A tryptophan in a loop marks one edge of this binding site on a CheW-like domain-containing protein from Enterobacteriaceae. The starting binder, an 82-residue minibinder, lays its first helix across the neighbouring strands. All structures and outcomes here come from computer prediction, with nothing measured in a laboratory.

Target: MSQQLEQILALNHGEKPECESVDEPQRTLVLFQLAENNFAFYGAQIKEILAERPISWVPCCAPMLEGVINYRGRVESVMRLDSLIDKPVANPAGKRTILIGCGEKMQSGILIDKLIDVLEVAESQIHQPGDSLPPVLQTIAAGVVNVAETWFTLLDLDLVFDRYQETSGYEVSH

Starting binder: SFYEHLTKEQVIELLEIILQVFPFNVKGLRKMLKDPEGQKMLDKIMKKYVTPKEAKEIKERIKNGEDPKEIMKDLIDYIRKN

Co-folded model of the target and the binder:
Amino acid sequence: MSQQLEQILALNHGEKPECESVDEPQRTLVLFQLAENNFAFYGAQIKEILAERPISWVPCCAPMLEGVINYRGRVESVMRLDSLIDKPVANPAGKRTILIGCGEKMQSGILIDKLIDVLEVAESQIHQPGDSLPPVLQTIAAGVVNVAETWFTLLDLDLVFDRYQETSGYEVSH
Amino acid sequence: SFYEHLTKEQVIELLEIILQVFPFNVKGLRKMLKDPEGQKMLDKIMKKYVTPKEAKEIKERIKNGEDPKEIMKDLIDYIRKN
């Protein structure tokens, strides 16, 4: 008898709060595609999303730097994320999208193939990355998330920028 | 001709981006300084924003194989000064 009362009280207090969305931690995610991969960044790390922007070439900075753009009167770098994928794709056809990423130490454009969506998820829906991720992605992933039955690898922009700095400083000879 | 229309401040921003992309890659920065396309870009910048004496100094330091990070920093300083 007291167990039924406790069960009823738990349902009334824990089941349907009208302010539940205010109490549930939410994270904005920017979902995108690069090659055959589905990725995300935290929305808090993305300052702006630019589409159909020409990029000016800079000599000898390939493959990490795609080039530069005029961003709000300033010269802004546009970096390629492709080098972090085990199987880089040849230049994709179509329009280019640039995410202006702002990390703790660095700001840069990130060239992506396609913006998929910008939406909020509950923080509890972001899971630890599994051992099945390629090793290079494991070093820059903050988690994985399922959105509309599609899995996205959530990258941490600060770790991505750290990886760019490491890669630019090292040359592997074979 | 993106580079021909850059302001003094935008040129400094471009050069700082190049240094930022290659913070520890002396080989990559040295390759850019000796590459024909890299030299064309630098020549256009120097013609517009540094004195002929400063430009000659920078070119000589590149030819002599001096530290490319220091060369780029000094070029930026010359541009700011002029």

Each variant is compared with the working design, the best one so far.

## Position 20

True or false: lysine in place of Gln20 weakens predicted binding. False; it barely shifts. The glutamine, in the binder's first helix, rests against target Met106, whereas lysine finds no lasting partner, so that contact seems dispensable. Gln20 stays.

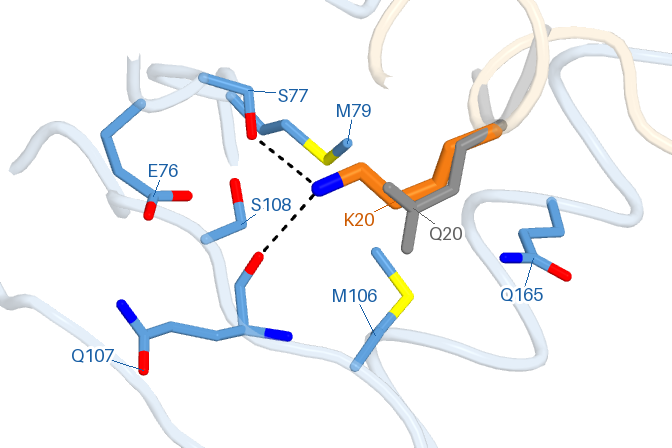
Lysine in place of Gln20 near target Glu76 and Met106, with the old side chain gray, the new orange and the target blue. Dashes in these pictures mark polar contacts in a single prediction; a bond that most other predictions lack is treated as absent in the text.

## Position 17

Does tyrosine in place of Ile17 improve predicted binding, or is it a liability? It is a severe liability. This first-helix isoleucine nestles against target Val68, Val75, Glu76 and Ser77. With tyrosine the binder cannot be placed reliably, perhaps because the ring is too bulky. Ile17 stays.

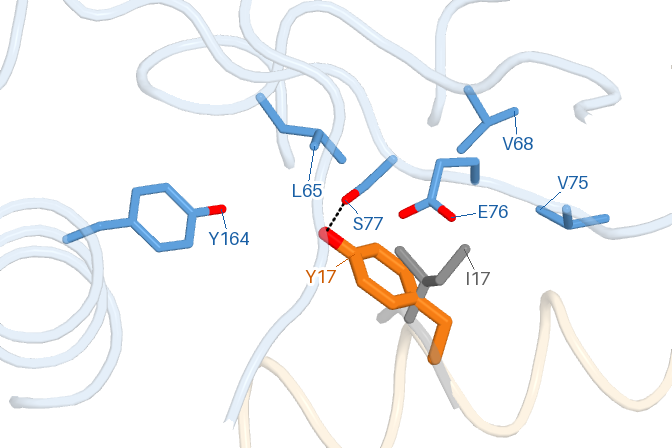
Tyrosine in place of Ile17, with target Val68, Val75, Glu76 and Ser77.

## Positions 13 and 24

Are aspartate in place of Glu13 and glycine in place of Phe24 likely to strengthen binding? Yes, the prediction improves. In the first helix, the shorter acid keeps the salt bridge to target Arg74 and the hydrogen bond to Val75's backbone. Loop position 24 only grazes the target before and after. The contacts do not explain the gain or assign the credit. Both substitutions join the working design.

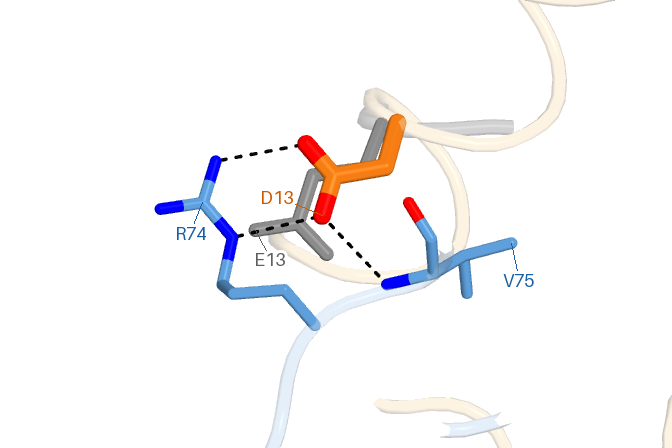
Aspartate in place of Glu13, with target Arg74 and Val75.

## Positions 17 and 38

Do phenylalanine in place of Ile17 and phenylalanine in place of Gly38 bring about stronger binding? No, predicted binding weakens sharply. The binder shifts, and Phe17 meets target Leu65, Ser77 and Met79, losing Val68, Val75 and Glu76. Position 38, in the third helix, still just brushes target Pro59. The tyrosine result makes ring bulk at 17 the likelier cause. Neither is kept.

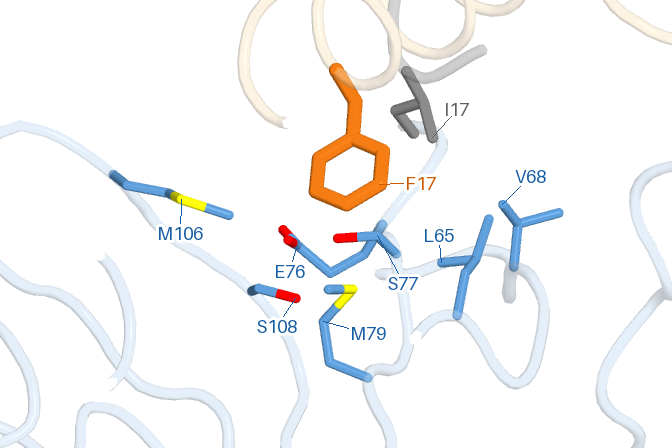
Phenylalanine in place of Ile17, with target Leu65, Ser77 and Met79.

## Positions 14 and 23

True or false: aspartate in place of Leu14, with serine in place of Pro23, weakens predicted binding. True, drastically, and no dependable binding arrangement emerges. First-helix Leu14 lies against target Val68, while loop residue Pro23 has no regular partner. Burying charge on a greasy surface is a plausible cause, though serine may contribute. Both are dropped.

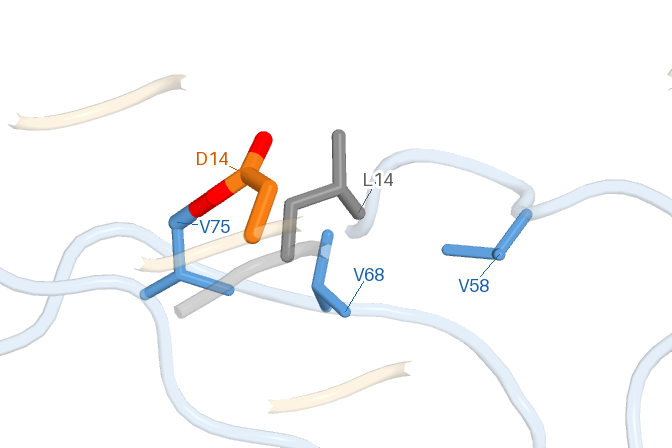
Aspartate in place of Leu14, with target Val58, Val68 and Val75.

## Position 18

Does tyrosine in place of Ile18 help predicted binding or hurt it? It helps. This first-helix position trades packing on target Val58 for a hydrogen bond to Pro59's backbone. That bond apparently outweighs losses elsewhere: binder Tyr3's bond to target Trp57 and binder Leu14's contact with Val68. Tyr18 is carried forward.

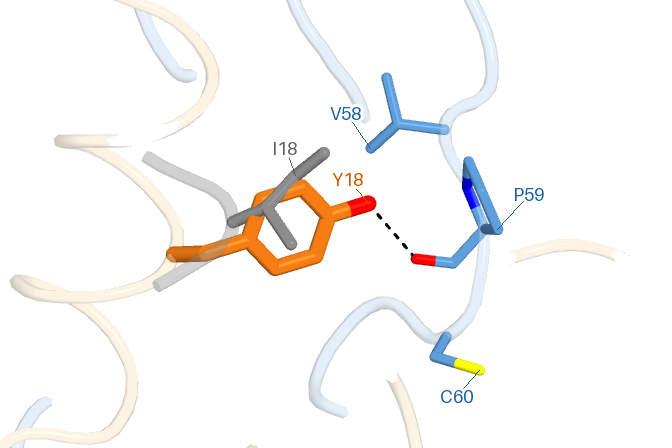
Tyrosine in place of Ile18, with target Val58, Pro59 and Cys60.

## Positions 20 and 25

Are lysine in place of Gln20 and arginine in place of Asn25 likely to strengthen binding? No, they are probably neutral. Lysine now adds a salt bridge to target Glu76 and hydrogen bonds to Ser77 and Gln107's backbone. Loop position 25 moves from target Tyr170 to Gly169. The new bonds may only repay the cost of shedding water. Neither is adopted.

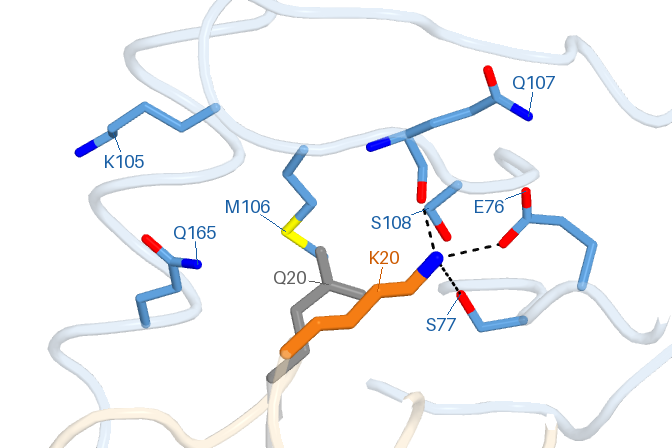
Lysine in place of Gln20, with target Glu76, Ser77 and Gln107.

## Positions 18 and 25

Do phenylalanine in place of Tyr18 and leucine in place of Asn25 yield stronger binding? No, predicted binding weakens. Lacking a hydroxyl, Phe18 loses the bond to target Pro59 and leans on Val58. Leu25 keeps target Tyr170 and adds Ala62. The missing hydroxyl is a reasonable suspect, but is not tested alone. Both are discarded.

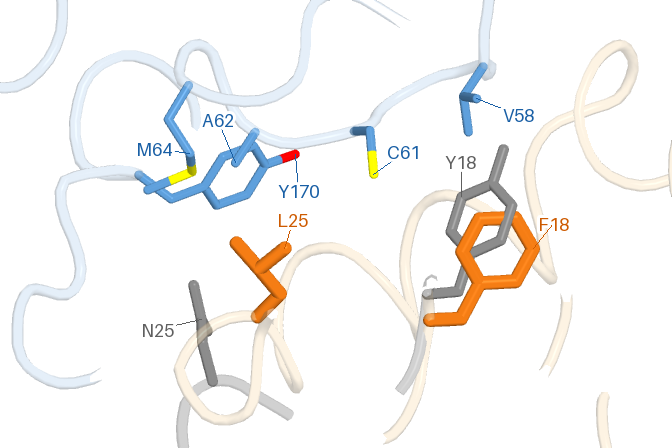
Leucine in place of Asn25 and phenylalanine in place of Tyr18, with target Val58, Ala62 and Tyr170, and the old binder laid onto the new pose.

## Position 18

True or false: tryptophan in place of Tyr18 weakens predicted binding. True. The larger ring only skims target Val58 and Pro59, and the hydrogen bond disappears. An aromatic ring seems insufficient without a well-placed donor. Tyr18 stays.

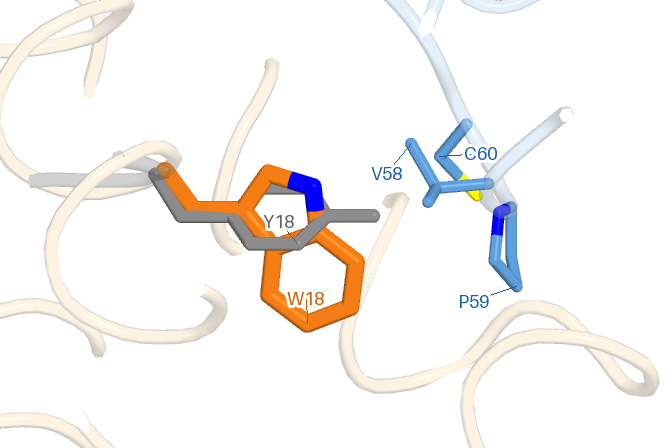
Tryptophan in place of Tyr18, with target Val58, Pro59 and Cys60.

## Position 20

In the current working design, is lysine in place of Gln20 a predicted improvement or a liability? Neither; it is neutral. Lysine again reaches target Glu76, Ser77 and Gln107 while retaining Met106 and Gln165. Arg25 was therefore probably not masking a benefit earlier. Gln20 stays.

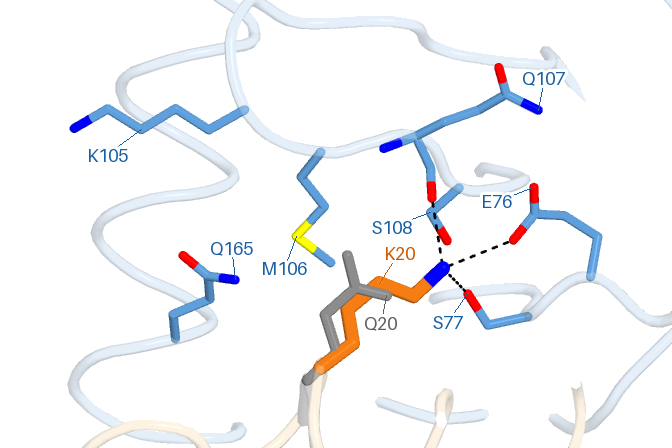
Lysine in place of Gln20, with target Glu76, Ser77, Met106 and Gln107.

## Positions 21 and 28

Are isoleucine in place of Val21 and glutamate in place of Gly28 likely to strengthen binding? No, the prediction is about level. First-helix position 21 exchanges target Tyr164 for Leu65 and a hydrogen bond from its backbone to Ser168, seemingly an even trade. Glu28, in the second helix, hardly reaches target Cys61. Neither is kept.

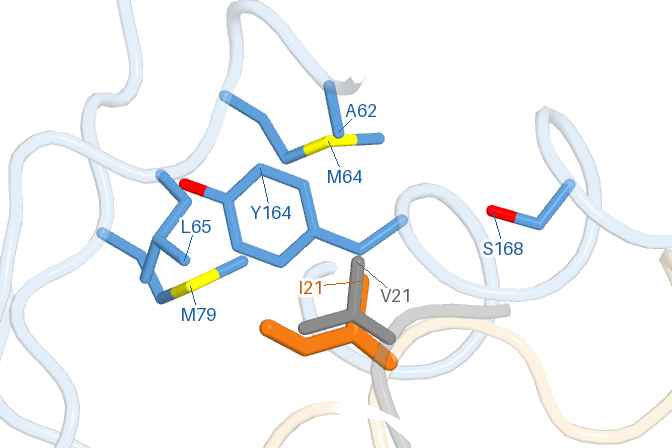
Isoleucine in place of Val21, with target Leu65, Tyr164 and Ser168.

## Position 21

Does isoleucine in place of Val21 bring about stronger binding by itself? No, predicted binding roughly matches the working design. Isoleucine leaves target Tyr164, settles against Met64 and Leu65, and bonds through its backbone to Ser168. This nonpolar patch appears to accept either branched side chain. Val21 stays.

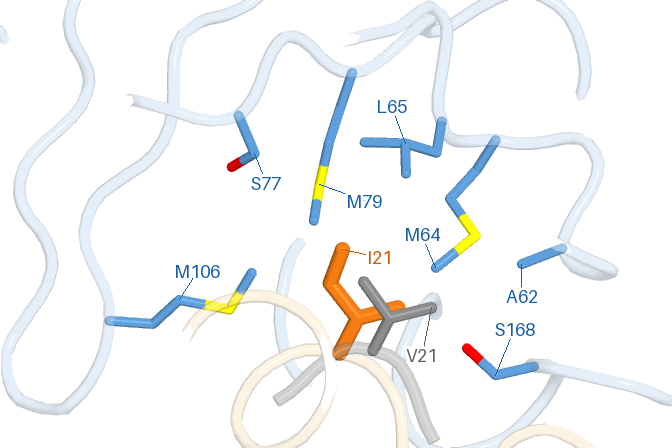
Isoleucine in place of Val21, with target Met64, Leu65 and Ser168.

## Positions 21 and 32

True or false: serine in place of Val21, with aspartate in place of Met32, weakens predicted binding. True, by a wide margin. The binder shifts, Ser21 scarcely meets target Tyr164, and second-helix Asp32 loses methionine's packing on target Cys60. Either loss of nonpolar surface could be responsible. Both are dropped.

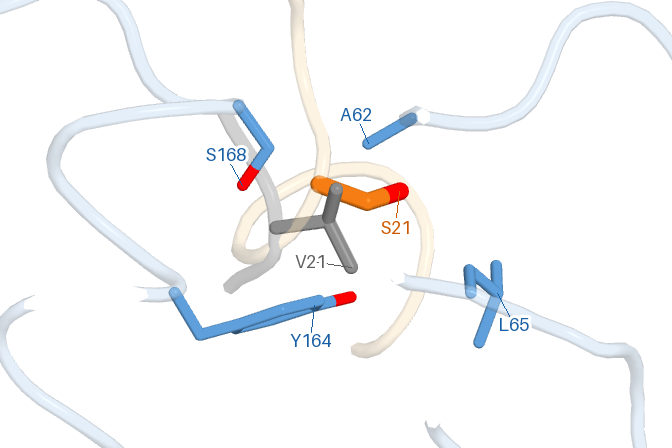
Serine in place of Val21, with target Ala62, Leu65, Tyr164 and Ser168.

## Position 17

Is threonine in place of Ile17 an asset or a liability for predicted binding? A liability. Isoleucine's packing on target Val75, Glu76 and Ser77 dwindles to glancing contact with Leu65 and Ser77. Threonine seems too small and polar for a space where rings seem too large. Ile17 stays.

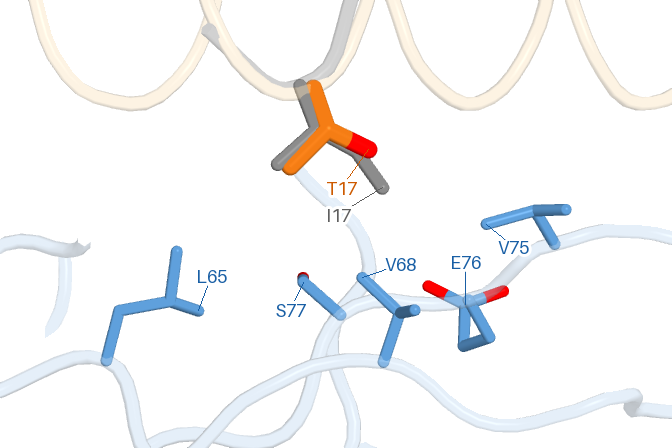
Threonine in place of Ile17, with target Leu65, Val75, Glu76 and Ser77.

## Positions 20 and 23

Are lysine in place of Gln20 and lysine in place of Pro23 likely to strengthen binding? Yes, the prediction improves. Lys20 again bonds to target Glu76, Ser77 and Gln107. Lys23 lies against target Gln165, as proline does in the working design, while binder Gly24 gains a backbone-to-backbone hydrogen bond with Gln165. Since Lys20 alone is neutral, the gain seems to need Lys23, perhaps because removing proline frees the loop. Both are carried forward.

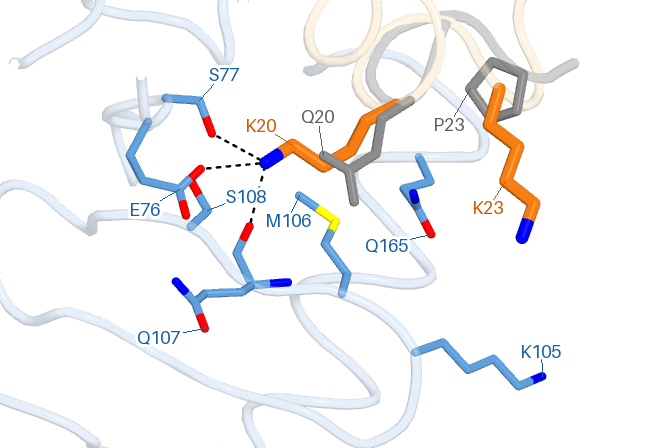
Lysines in place of Gln20 and Pro23, with target Glu76, Ser77, Gln107 and Gln165.

## Positions 13 and 21

Do isoleucine in place of Asp13 and serine in place of Val21 produce stronger binding? No, predicted binding falls steeply. Ile13 still touches target Arg74 and Val75 but forfeits the salt bridge and hydrogen bond. Ser21 loses valine's packing on target Met64 and Leu65, and binder Lys20 lets go of Glu76 and Ser77. Either substitution could be to blame, and neither is kept.

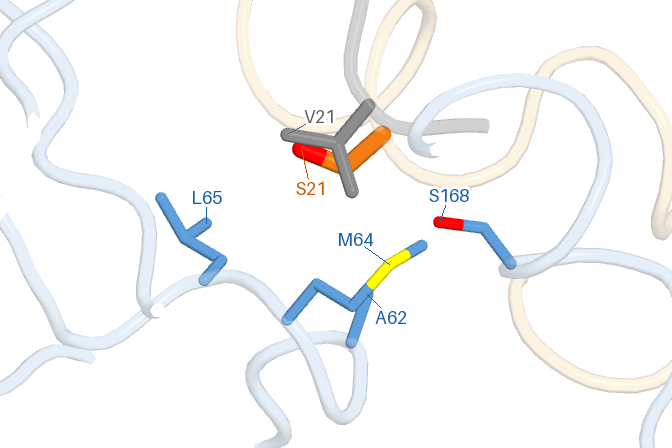
Serine in place of Val21, with target Met64, Leu65 and Ser168.

## What this target wants

The best design carries Asp13, Tyr18, Lys20, Lys23 and Gly24. It has a confidently modelled interface and is predicted to bind far better than the start.

Final binder: SFYEHLTKEQVIDLLEIYLKVFKGNVKGLRKMLKDPEGQKMLDKIMKKYVTPKEAKEIKERIKNGEDPKEIMKDLIDYIRKN

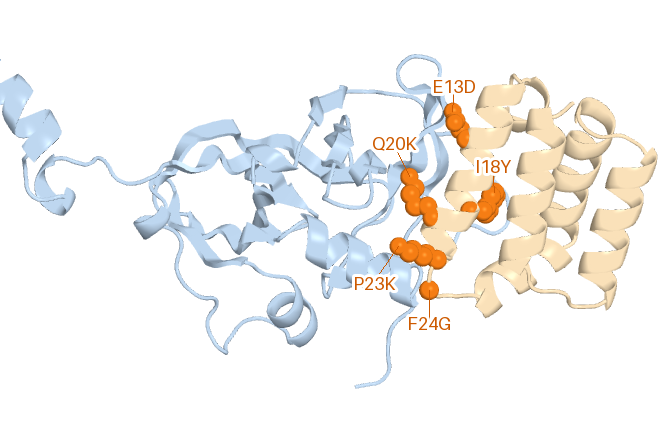
The final complex, with the target pale blue, the binder pale orange and side chains that differ from the start as orange spheres.

The predictions favor an interface carried by the binder's first helix: an acid at 13 facing target Arg74, leucine at 14, isoleucine at 17, and valine or isoleucine at 21 against target Met64 and Leu65. At 18 they favor tyrosine, whose hydroxyl reaches the backbone of target Pro59. Lysine at 20 helps only when paired with lysine at 23, in a loop that follows target Gln165.

They argue against rings or threonine at 17 and tryptophan at 18. With less certainty, because these come only in pairs, they also discourage phenylalanine at 18, losing the acid at 13, and polar replacements for Leu14, Val21 or Met32.